Student: The target is a DUF2203 family protein from Nitrospirales, and the binder is a 70-residue minibinder.
Target sequence: MEERRFFTIAEASSVIPVLEEHFEKIRKEQVVIVSDRDEIKKASSKADLGGGSTCGSRYIQALEQISHHIDQIHEDGVVVKDLETGLCDFPHMMDGRLVYLCWKLGEPDIRWWHETDAGFAGRQPLRNEQGEDR
Starting binder: SNEDEAEEERLRRVIKALLKFLLRILEAGGDANSEKLRKVKKYQKEFDNGEVDSLEALLDKLDEILDALM

Backbone model:
């Protein structure tokens, strides 16, 4: 991470609704991709996609929209770790050192953190009112 | 045709963006699937070197990228 935003727990919590909106739109575009993918595969194996497939144009547009929403999430300073599960990390300073607050799409609030060299499997609960661990 | 060329250019642009994102995930996540990371790095090198020079090849790479992302 070059230049990065650091989130307090409250700041990360406030971004959750925005992330949920981005992922909702990403999920809608993923449906388009899944529905068109078989047709694109058939055309690829026949080496004949240059025949003016309008299905190809909608497919490309869906991919562009997914890329756009991912970019918007990253512009906010949030790190998308897994698109399928909606796993996100927020850079956070805990007692003077960099850690990640950890949130997955569907979780109601920010409850977890992990070291920079750990991942989802190594995440630990925040303690007290916001689960801060010293 | 012009429409086909425009679609191919859009496709190249979006594949490049998705490759960057996928590499960012694989490198940053601590979930070092080293074989997957090596394969995707190879794809990016091939793409940047102009070695993916047909629509069929572009769509094959996209399909593999989507399998990794979705």
């Amino acid at each position: 991470m070059e230049e990065r935003r650091f989130f307090t727990i409250a700041e990360a919590s406030s971004v959750i609704p925005v992330l949920e909106e981005h992922f909702e739109k990403i999920r809608k575009e993923q449906v388009v991709i899944v529905s068109d993918r078989d047709e694109i595969k058939k055309a690829s194996s026949k080496a004949d996609l240059g025949g003016g497939s309008t299905c190809g144009s909608r497919y490309i547009q869906a991919l562009e929209q997914i890329s756009h929403h991912i970019d918007q999430i990253h512009e906010d300073g949030v790190v998308v770790k897994d698109l399928e599960t909606g796993l996100c990390d927020f850079p956070h300073m805990m007692d003077g050192r960099l850690v990640y607050l950890c949130w997955k799409l569907g979780e109601p609030d920010i409850r977890w953190w992990h070291e920079t060299d750990a991942g989802f499997a190594g995440r630990q609960p925040l303690r007290n009112e916001q689960g801060e661990d010293r | 045709s012009n429409e086909d060329e425009a679609e191919e250019e859009r496709l190249r642009r979006v594949i490049k963006a998705l490759l960057k994102f996928l590499l960012r995930i694989l490198e940053a996540g601590g979930d070092a699937n080293s074989e997957k990371l090596r394969k995707v790095k190879k794809y990016q090198k091939e793409f940047d070197n102009g070695e993916v020079d047909s629509l069929e090849a572009l769509l094959d790479k996209l399909d593999e990228i989507l399998d990794a992302l979705m």
The structures and the outcomes are both computed by a prediction model, not measured, so real binding may differ. The first trial is G29N, in the loop after the binder's first helix. What does it do?

Tutor: The swap is predicted to bind better, so it is carried forward. Gly29 has only faint contact with the target's Lys81. Asn29 packs against Lys81, and its side chain hydrogen-bonds to that residue's backbone. The likely reason is that asparagine brings a polar side chain where glycine has none. Nearby, the binder's Phe21 moves off the target's Val80 and Leu83 towards Ser67 and Asp71, and Arg24 loses its hydrogen bond to His74.

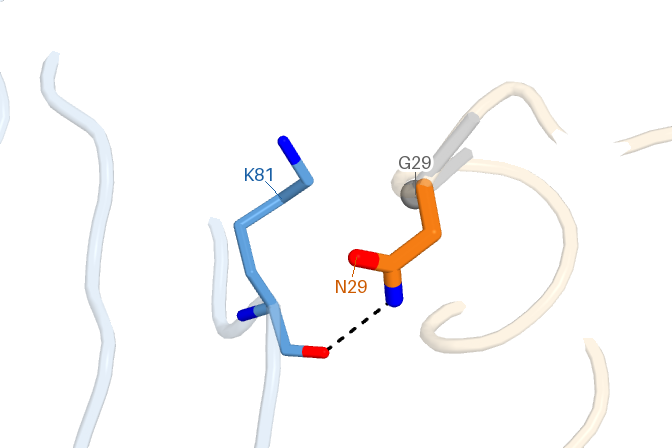
G29N in close-up, with the old side chain in gray, the new one in orange and the target's Lys81 in blue. The close-ups each come from a single predicted structure, whose polar contacts are dashed; a bond that most other predictions lack is treated as absent in the text.

Student: Next is M70Q, at the binder's last residue. How does it fare?

Tutor: It is predicted to bind far worse, so the running best stays as it was. Met70 packs against the target's Gln30, Ile66 and Leu83. Gln70 leaves all three and only grazes Glu84. A polar side chain probably suits greasy Ile66 and Leu83 less well than methionine does.

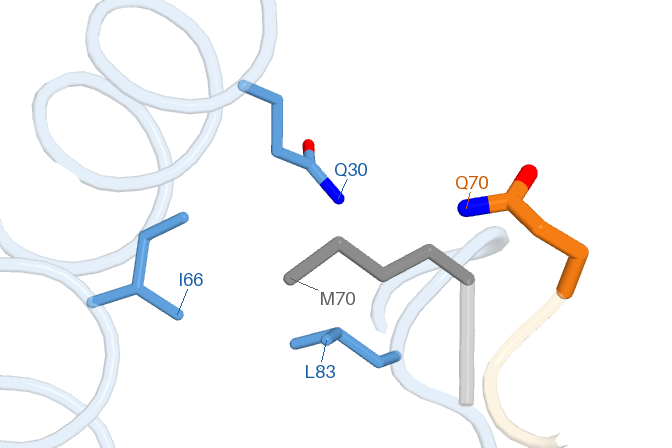
M70Q, with the target's Gln30, Ile66 and Leu83.

Student: What about E7T, near the start of the first helix?

Tutor: There is no real change in predicted binding, and the swap is not kept. Glu7 has slight contact with the target's Ser57 and Ile60, while Thr7 has slight contact with Gly51 and Ile60. With so little touching either way, a flat result is plausible. It comes even though the binder's Asp60 loses a salt bridge with the target's Lys41, and Asp63 stops packing on Arg37.

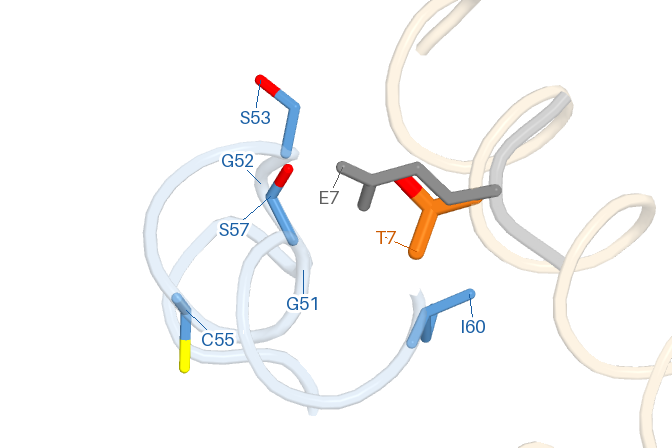
E7T, with the target's Gly51, Gly52, Ser53, Cys55, Ser57 and Ile60.

Student: D60E tests that salt bridge directly, on the third helix. Does the longer acid matter?

Tutor: Predicted binding is about the same, so the running best keeps Asp60. Asp60 pairs with the target's Lys41, whereas Glu60 has no lasting contact. Asp63 again stops packing on Arg37. The inference is that the Lys41 salt bridge adds little here.

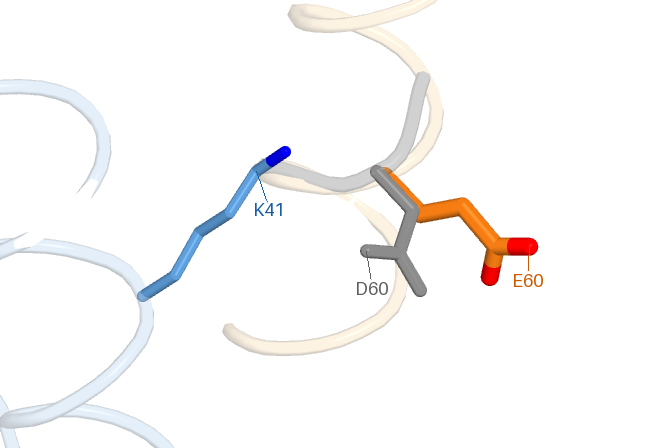
D60E, with the target's Lys41.

Student: Now two swaps together, D67E + M70L, both near the binder's C-terminal end.

Tutor: The pair is predicted to bind better and becomes the running best. The contacts don't account for it well. Asp67 has a salt bridge with the target's Arg37 that Glu67 lacks, while Leu70 touches the same Gln30, Ile66 and Leu83 as Met70 did. Elsewhere, Ile25 gains Leu83 and Asp63 stops packing on Arg37. The trial can't say which swap helps.

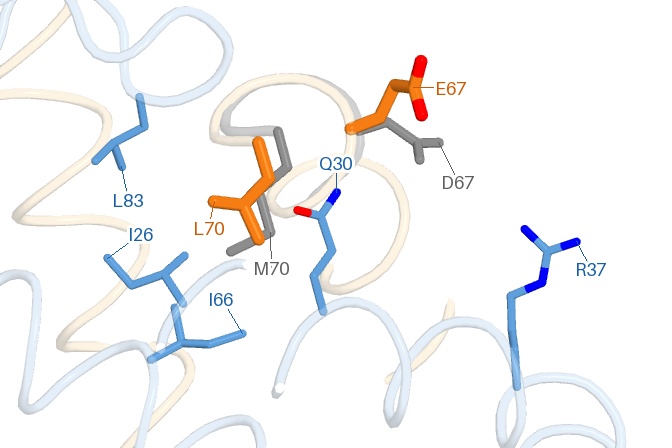
M70L and D67E, with the target's Ile26, Gln30, Arg37, Ile66 and Leu83.

Student: L59F + L66F + L69I reshapes three greasy positions on the third helix. What happens?

Tutor: This trio is predicted to bind worse and is dropped. Leu59 packs on the target's Ile40 and Ser44; Phe59 keeps Ile40 but trades Ser44 for Tyr59. Phe66 adds Ile33 to Leu66's contact with Leu63. Ile69 loses Leu83 and merely brushes Glu84. The binder's Ile25, Ala28 and Leu55 each lose a contact too, while Leu18 gains Leu63. The two bulky rings may disturb the fit, but no single swap can be blamed.

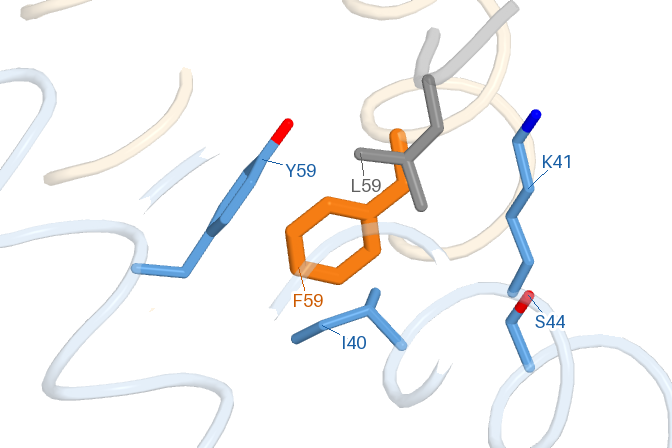
L59F, with the target's Ile40, Lys41, Ser44 and Tyr59.

Student: L11E puts a charge in the middle of the first helix. Is that tolerated?

Tutor: It is predicted to bind worse, and Leu11 stays. Leu11 packs on the target's Ile60, but Glu11 ends up just grazing Ala43 and Ser44. The whole binder shifts: Arg10 loses both its packing on Ile60 and its salt bridge with Glu64, and Val14 moves from Leu63 to Tyr59. A charged side chain is probably a poor partner for greasy Ile60.

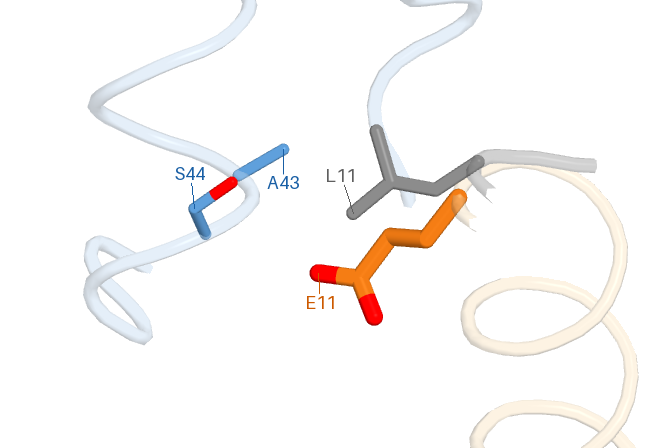
L11E, with the target's Ala43 and Ser44 and the old binder laid onto the new pose.

Student: And R10H + E56K + L59A, which spans the first and third helices?

Tutor: Predicted binding falls far, so none of the three is kept. Arg10 packs on the target's Ile60 and pairs with Glu64; His10 packs on Gly56 instead. Residue 56 has slight contact with Ser44 before and after. Leu59 gives up Ile40 and Ser44, since Ala59 holds nothing steadily. The binder also shifts, and Leu11 loses Ile60. Losing a salt bridge and a large greasy side chain could both hurt, but their shares can't be separated.

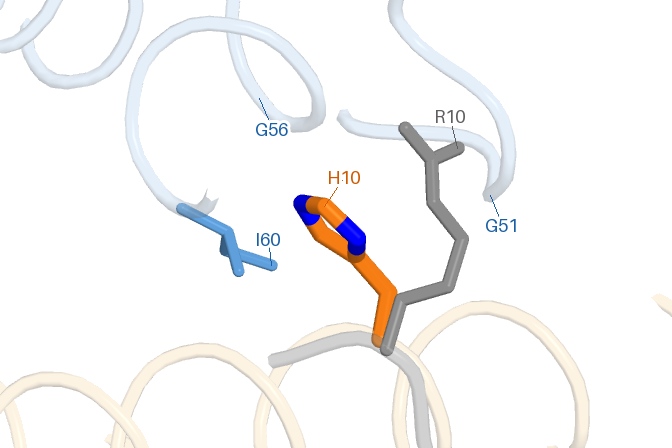
R10H, with the target's Gly51, Gly56 and Ile60 and the old binder laid onto the new pose.

Student: E7L + F21V makes one first-helix residue greasy and shrinks another. Better or worse?

Tutor: Neither: predicted binding is about the same, and the running best stands. In it, Glu7 packs on the target's Ile60; Leu7 adds Leu49 and Ser57. Phe21 touches Ser67, Ile70, Asp71 and His74, while the smaller Val21 keeps only Ile70. Leu70 also loses Ile66. A gain at one end may offset a loss at the other, though this trial can't show it.

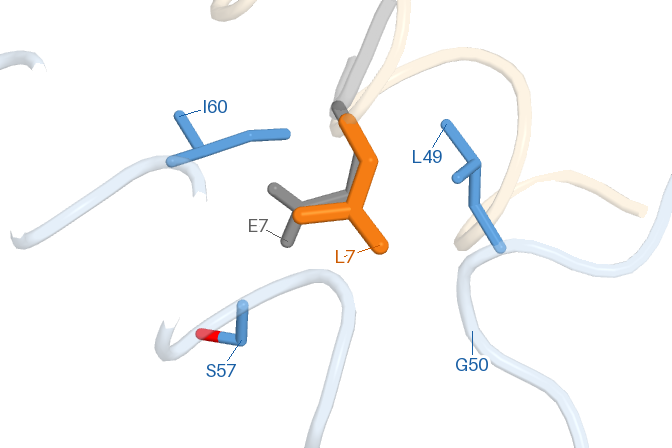
E7L, with the target's Leu49, Gly50, Ser57 and Ile60.

Student: L11I + E56Q looks mild. Is it?

Tutor: Not in the predictions, which make it far worse, so it is rejected. Ile11 still packs on the target's Ile60, and Gln56 gains a hydrogen bond to Ser44, which Glu56 only grazed. Yet the binder shifts, Phe21 loses His74 and Leu55 loses Ser44. The contacts at the two swapped positions don't explain so large a drop.

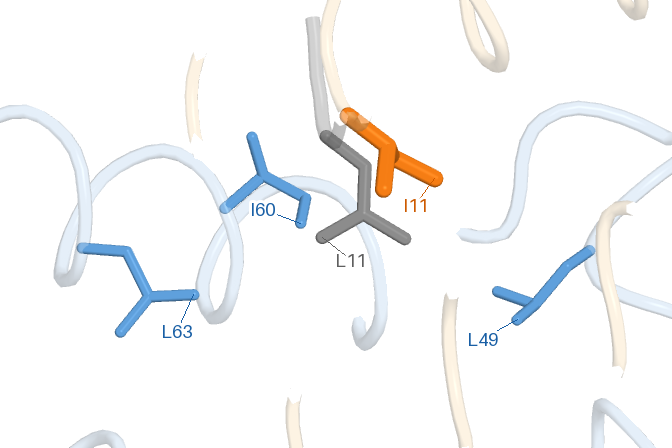
L11I, with the target's Leu49, Ile60 and Leu63.

Student: Then L11I alone should be informative.

Tutor: By itself it is still predicted to bind far worse, and Leu11 remains. This time Ile11 loses the target's Ile60 and barely reaches Leu49. The binder shifts again: Leu18 leaves Ser67, and Ile25 leaves Lys81 and Leu83. Both side chains are greasy, so the inference is that shape matters here: isoleucine branches closer to the backbone.

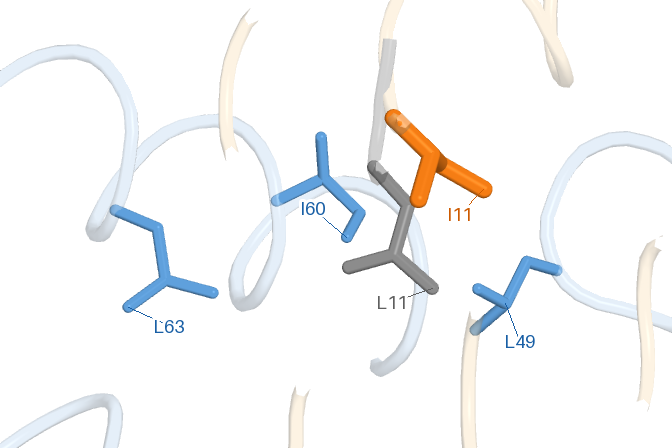
L11I alone, with the target's Leu49, Ile60 and Leu63.

Student: Back to position 7 with E7A. Does trimming the side chain matter?

Tutor: Hardly: predicted binding is about the same, and Glu7 is retained. Glu7 packs on the target's Ile60, while Ala7 packs on Leu49. The binder's Leu11 loses its listed contact with Ile60. This edge of the helix seems undemanding, since threonine was also neutral.

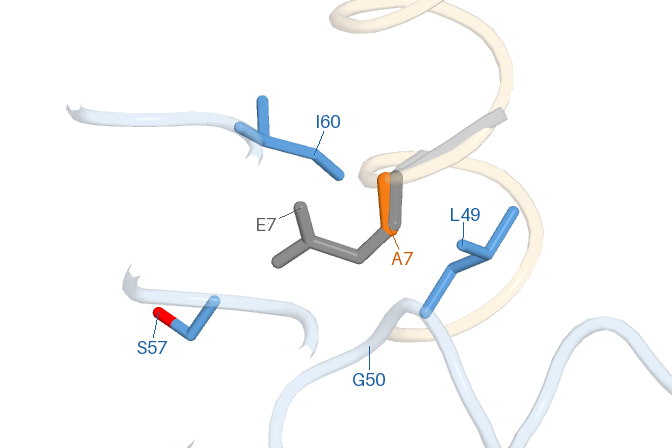
E7A, with the target's Leu49, Gly50, Ser57 and Ile60.

Student: L11I returns with two partners, L11I + D53Q + D60E. Do they rescue it?

Tutor: No, the set is predicted to bind far worse and is not adopted. Ile11 keeps the target's Ile60 here. Residue 53, in a loop, has no steady contact before or after, and Glu60 swaps the Lys41 salt bridge for a faint touch on Ser44. Leu55 loses Ser44 and Leu49, and Leu62 loses Tyr59. L11I alone was just as damaging and D60E alone was neutral, so L11I is the likelier cause, though D53Q is untested alone.

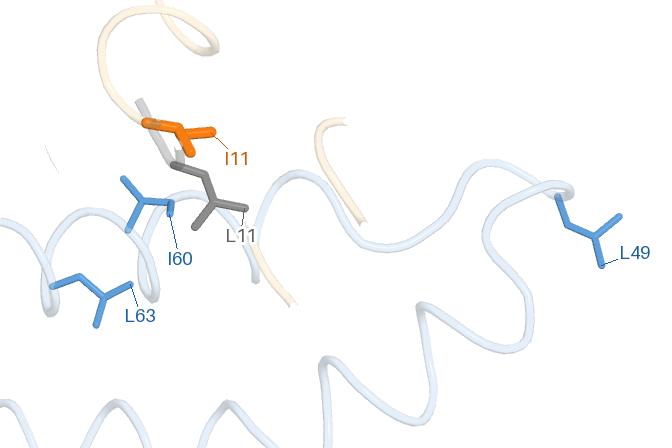
L11I, made alongside D53Q and D60E, with the target's Leu49, Ile60 and Leu63.

Student: What does F21V do alone?

Tutor: Predicted binding is level with the running best, which keeps Phe21. Phe21 reaches the target's Ser67, Ile70, Asp71 and His74; Val21 packs only on Ile70. Leu18 gains Leu63, while Leu70 loses Ile66. The smaller greasy side chain seems to be enough here.

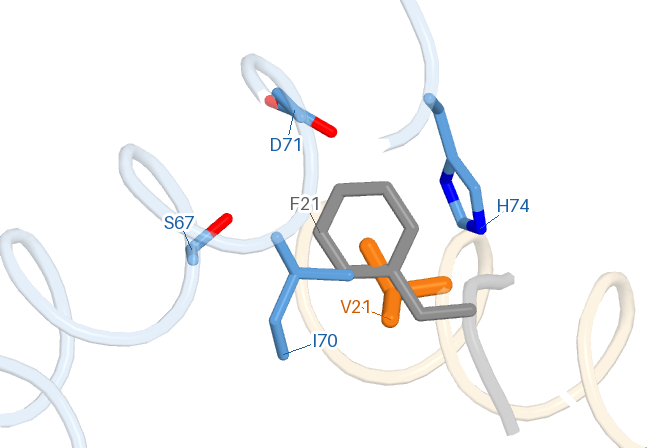
F21V, with the target's Ser67, Ile70, Asp71 and His74.

Student: And F21V + L66V + L69M?

Tutor: This trio is predicted to bind better and becomes the running best. Val21 now keeps the target's Ser67, Ile70 and Asp71, losing only His74. Val66 adds Arg37 to the Leu63 contact, and Met69 adds Ile66 to Leu83. Lys20 gains a salt bridge with Asp71. Ile25 picks up Ile70 but leaves Lys81 and Leu83. F21V alone was neutral, so the gain probably needs L66V, L69M or the combination; which one is unresolved.

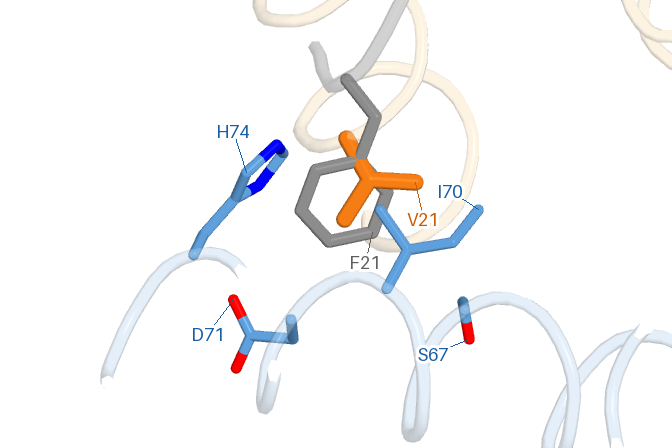
F21V, made alongside L66V and L69M, with the target's Ser67, Ile70, Asp71 and His74.

Student: On that new background, what about E7L + A32K?

Tutor: It makes no real difference to predicted binding, and neither swap is kept. Glu7 now packs on the target's Gly50, while Leu7 lightly touches Ile60. Residue 32, on the second helix, has no steady contact as alanine or lysine, which fits a flat result.

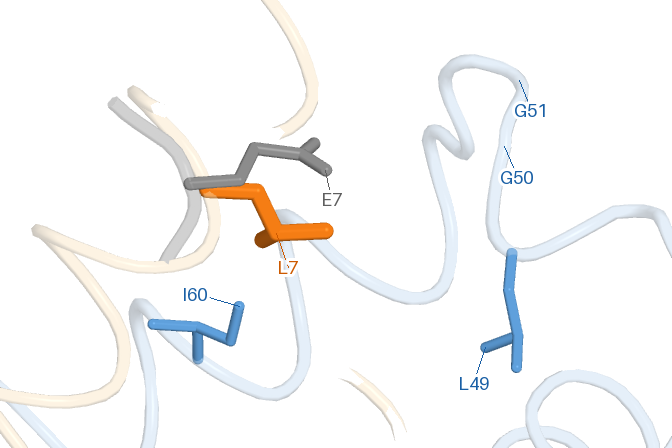
E7L, with the target's Leu49, Gly50, Gly51 and Ile60.

Student: E7L + E67D, then?

Tutor: Again the prediction is about even, so the running best is unchanged. Leu7 packs on the target's Leu49 in place of Gly50. Asp67 keeps the salt bridge that Glu67 now makes with Arg37, as expected when the charge is the same.

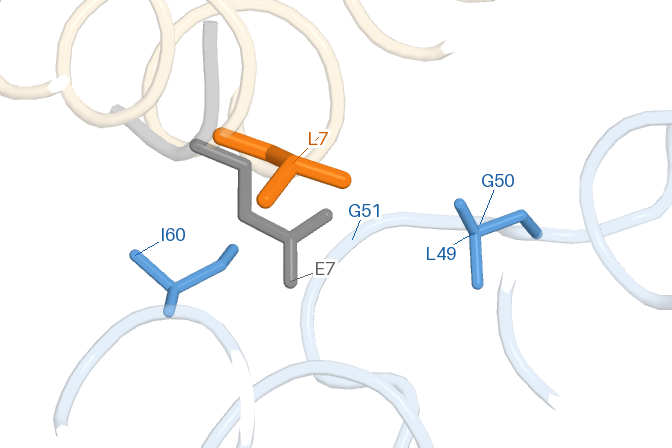
E7L, made alongside E67D, with the target's Leu49, Gly50, Gly51 and Ile60.

Student: L18A + I25V + L62R changes three greasy residues. How does it do?

Tutor: It is predicted to bind far worse and goes no further. Ala18 still packs on the target's Leu63. Val25 keeps Val80 but loses Ile70, and Arg62 leaves Leu63 for Tyr59. Asp63 loses both its backbone hydrogen bond and its salt bridge to Arg37, and Lys20 loses Asp71. A charged arginine probably suits Leu63 poorly, but the three swaps aren't separated.

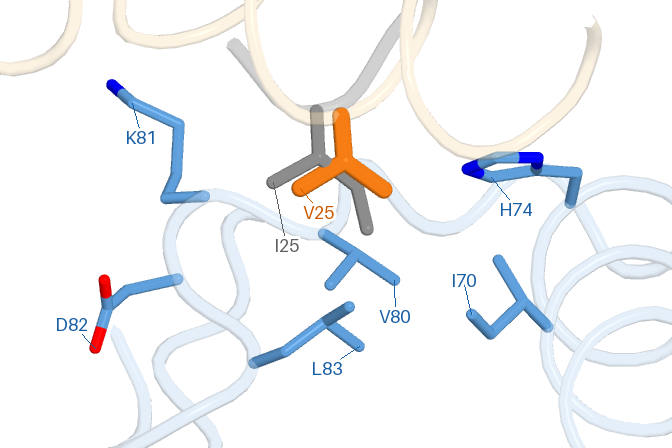
I25V, with the target's Ile70, His74, Val80, Lys81, Asp82 and Leu83.

Student: And V14S + R24K + L62I?

Tutor: Also far worse by prediction, so it is discarded. Val14 packs on the target's Leu63 and Glu64; Ser14 just grazes Ile60. Lys24 exchanges packing on His74 for a salt bridge with Asp71, and Ile62 has no steady contact where Leu62 had Leu63. The binder shifts, and Arg10 loses Ile60 and Glu64. Small, polar serine is probably a weak substitute for valine, but blame can't be assigned.

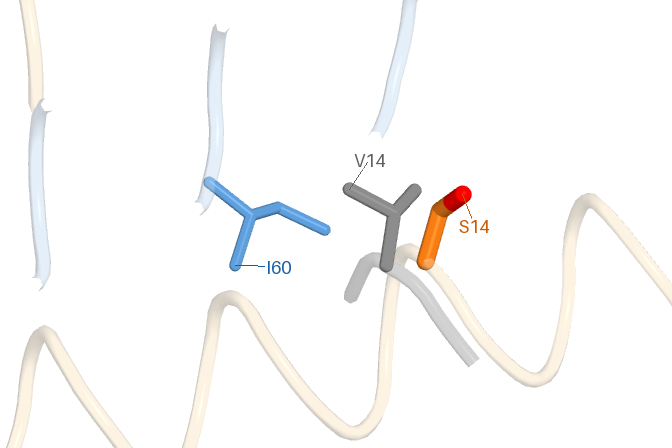
V14S, with the target's Ile60 and the old binder laid onto the new pose.

Student: So which design ends up best?

Tutor: The one carrying G29N, D67E, M70L, F21V, L66V and L69M. It is predicted to bind far better than the starting binder.
Final binder: SNEDEAEEERLRRVIKALLKVLLRILEANGDANSEKLRKVKKYQKEFDNGEVDSLEALLDKLDEIVEAML

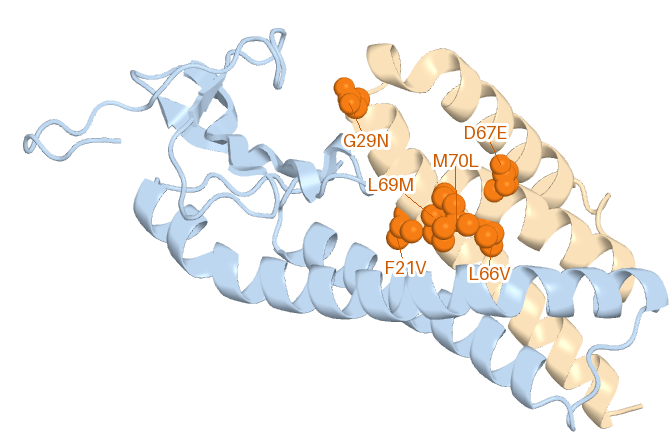
The whole final complex, with the target in pale blue, the binder in pale orange and the side chains that differ from the start as orange spheres.

Student: What does this target want from a binder?

Tutor: The predictions favor two helices with greasy side chains facing the target's Leu49, Ile60, Leu63, Ile66, Ile70 and Val80, framed by matched charges. Leu11 is the clearest requirement: glutamate is worse and isoleucine far worse, each tested alone. At position 70, keep a greasy residue and avoid glutamine. Position 21 accepts phenylalanine or valine.

At position 29, asparagine is favored for its reach to Lys81. Acids at 63 and 67 suit Arg37, and aspartate and glutamate look interchangeable at 67. Arg10 pairs with Glu64 and is worth keeping, though its replacement was tested only in company. The same doubt covers Val14, Leu18, Ile25, Leu59 and Leu62, where every trial that changed them fell, and Val66 and Met69, which arrived together. Position 7 is permissive, and D60E alone is neutral. Above all, avoid putting charge or polarity against the greasy patch, and don't assume that one greasy side chain can replace another.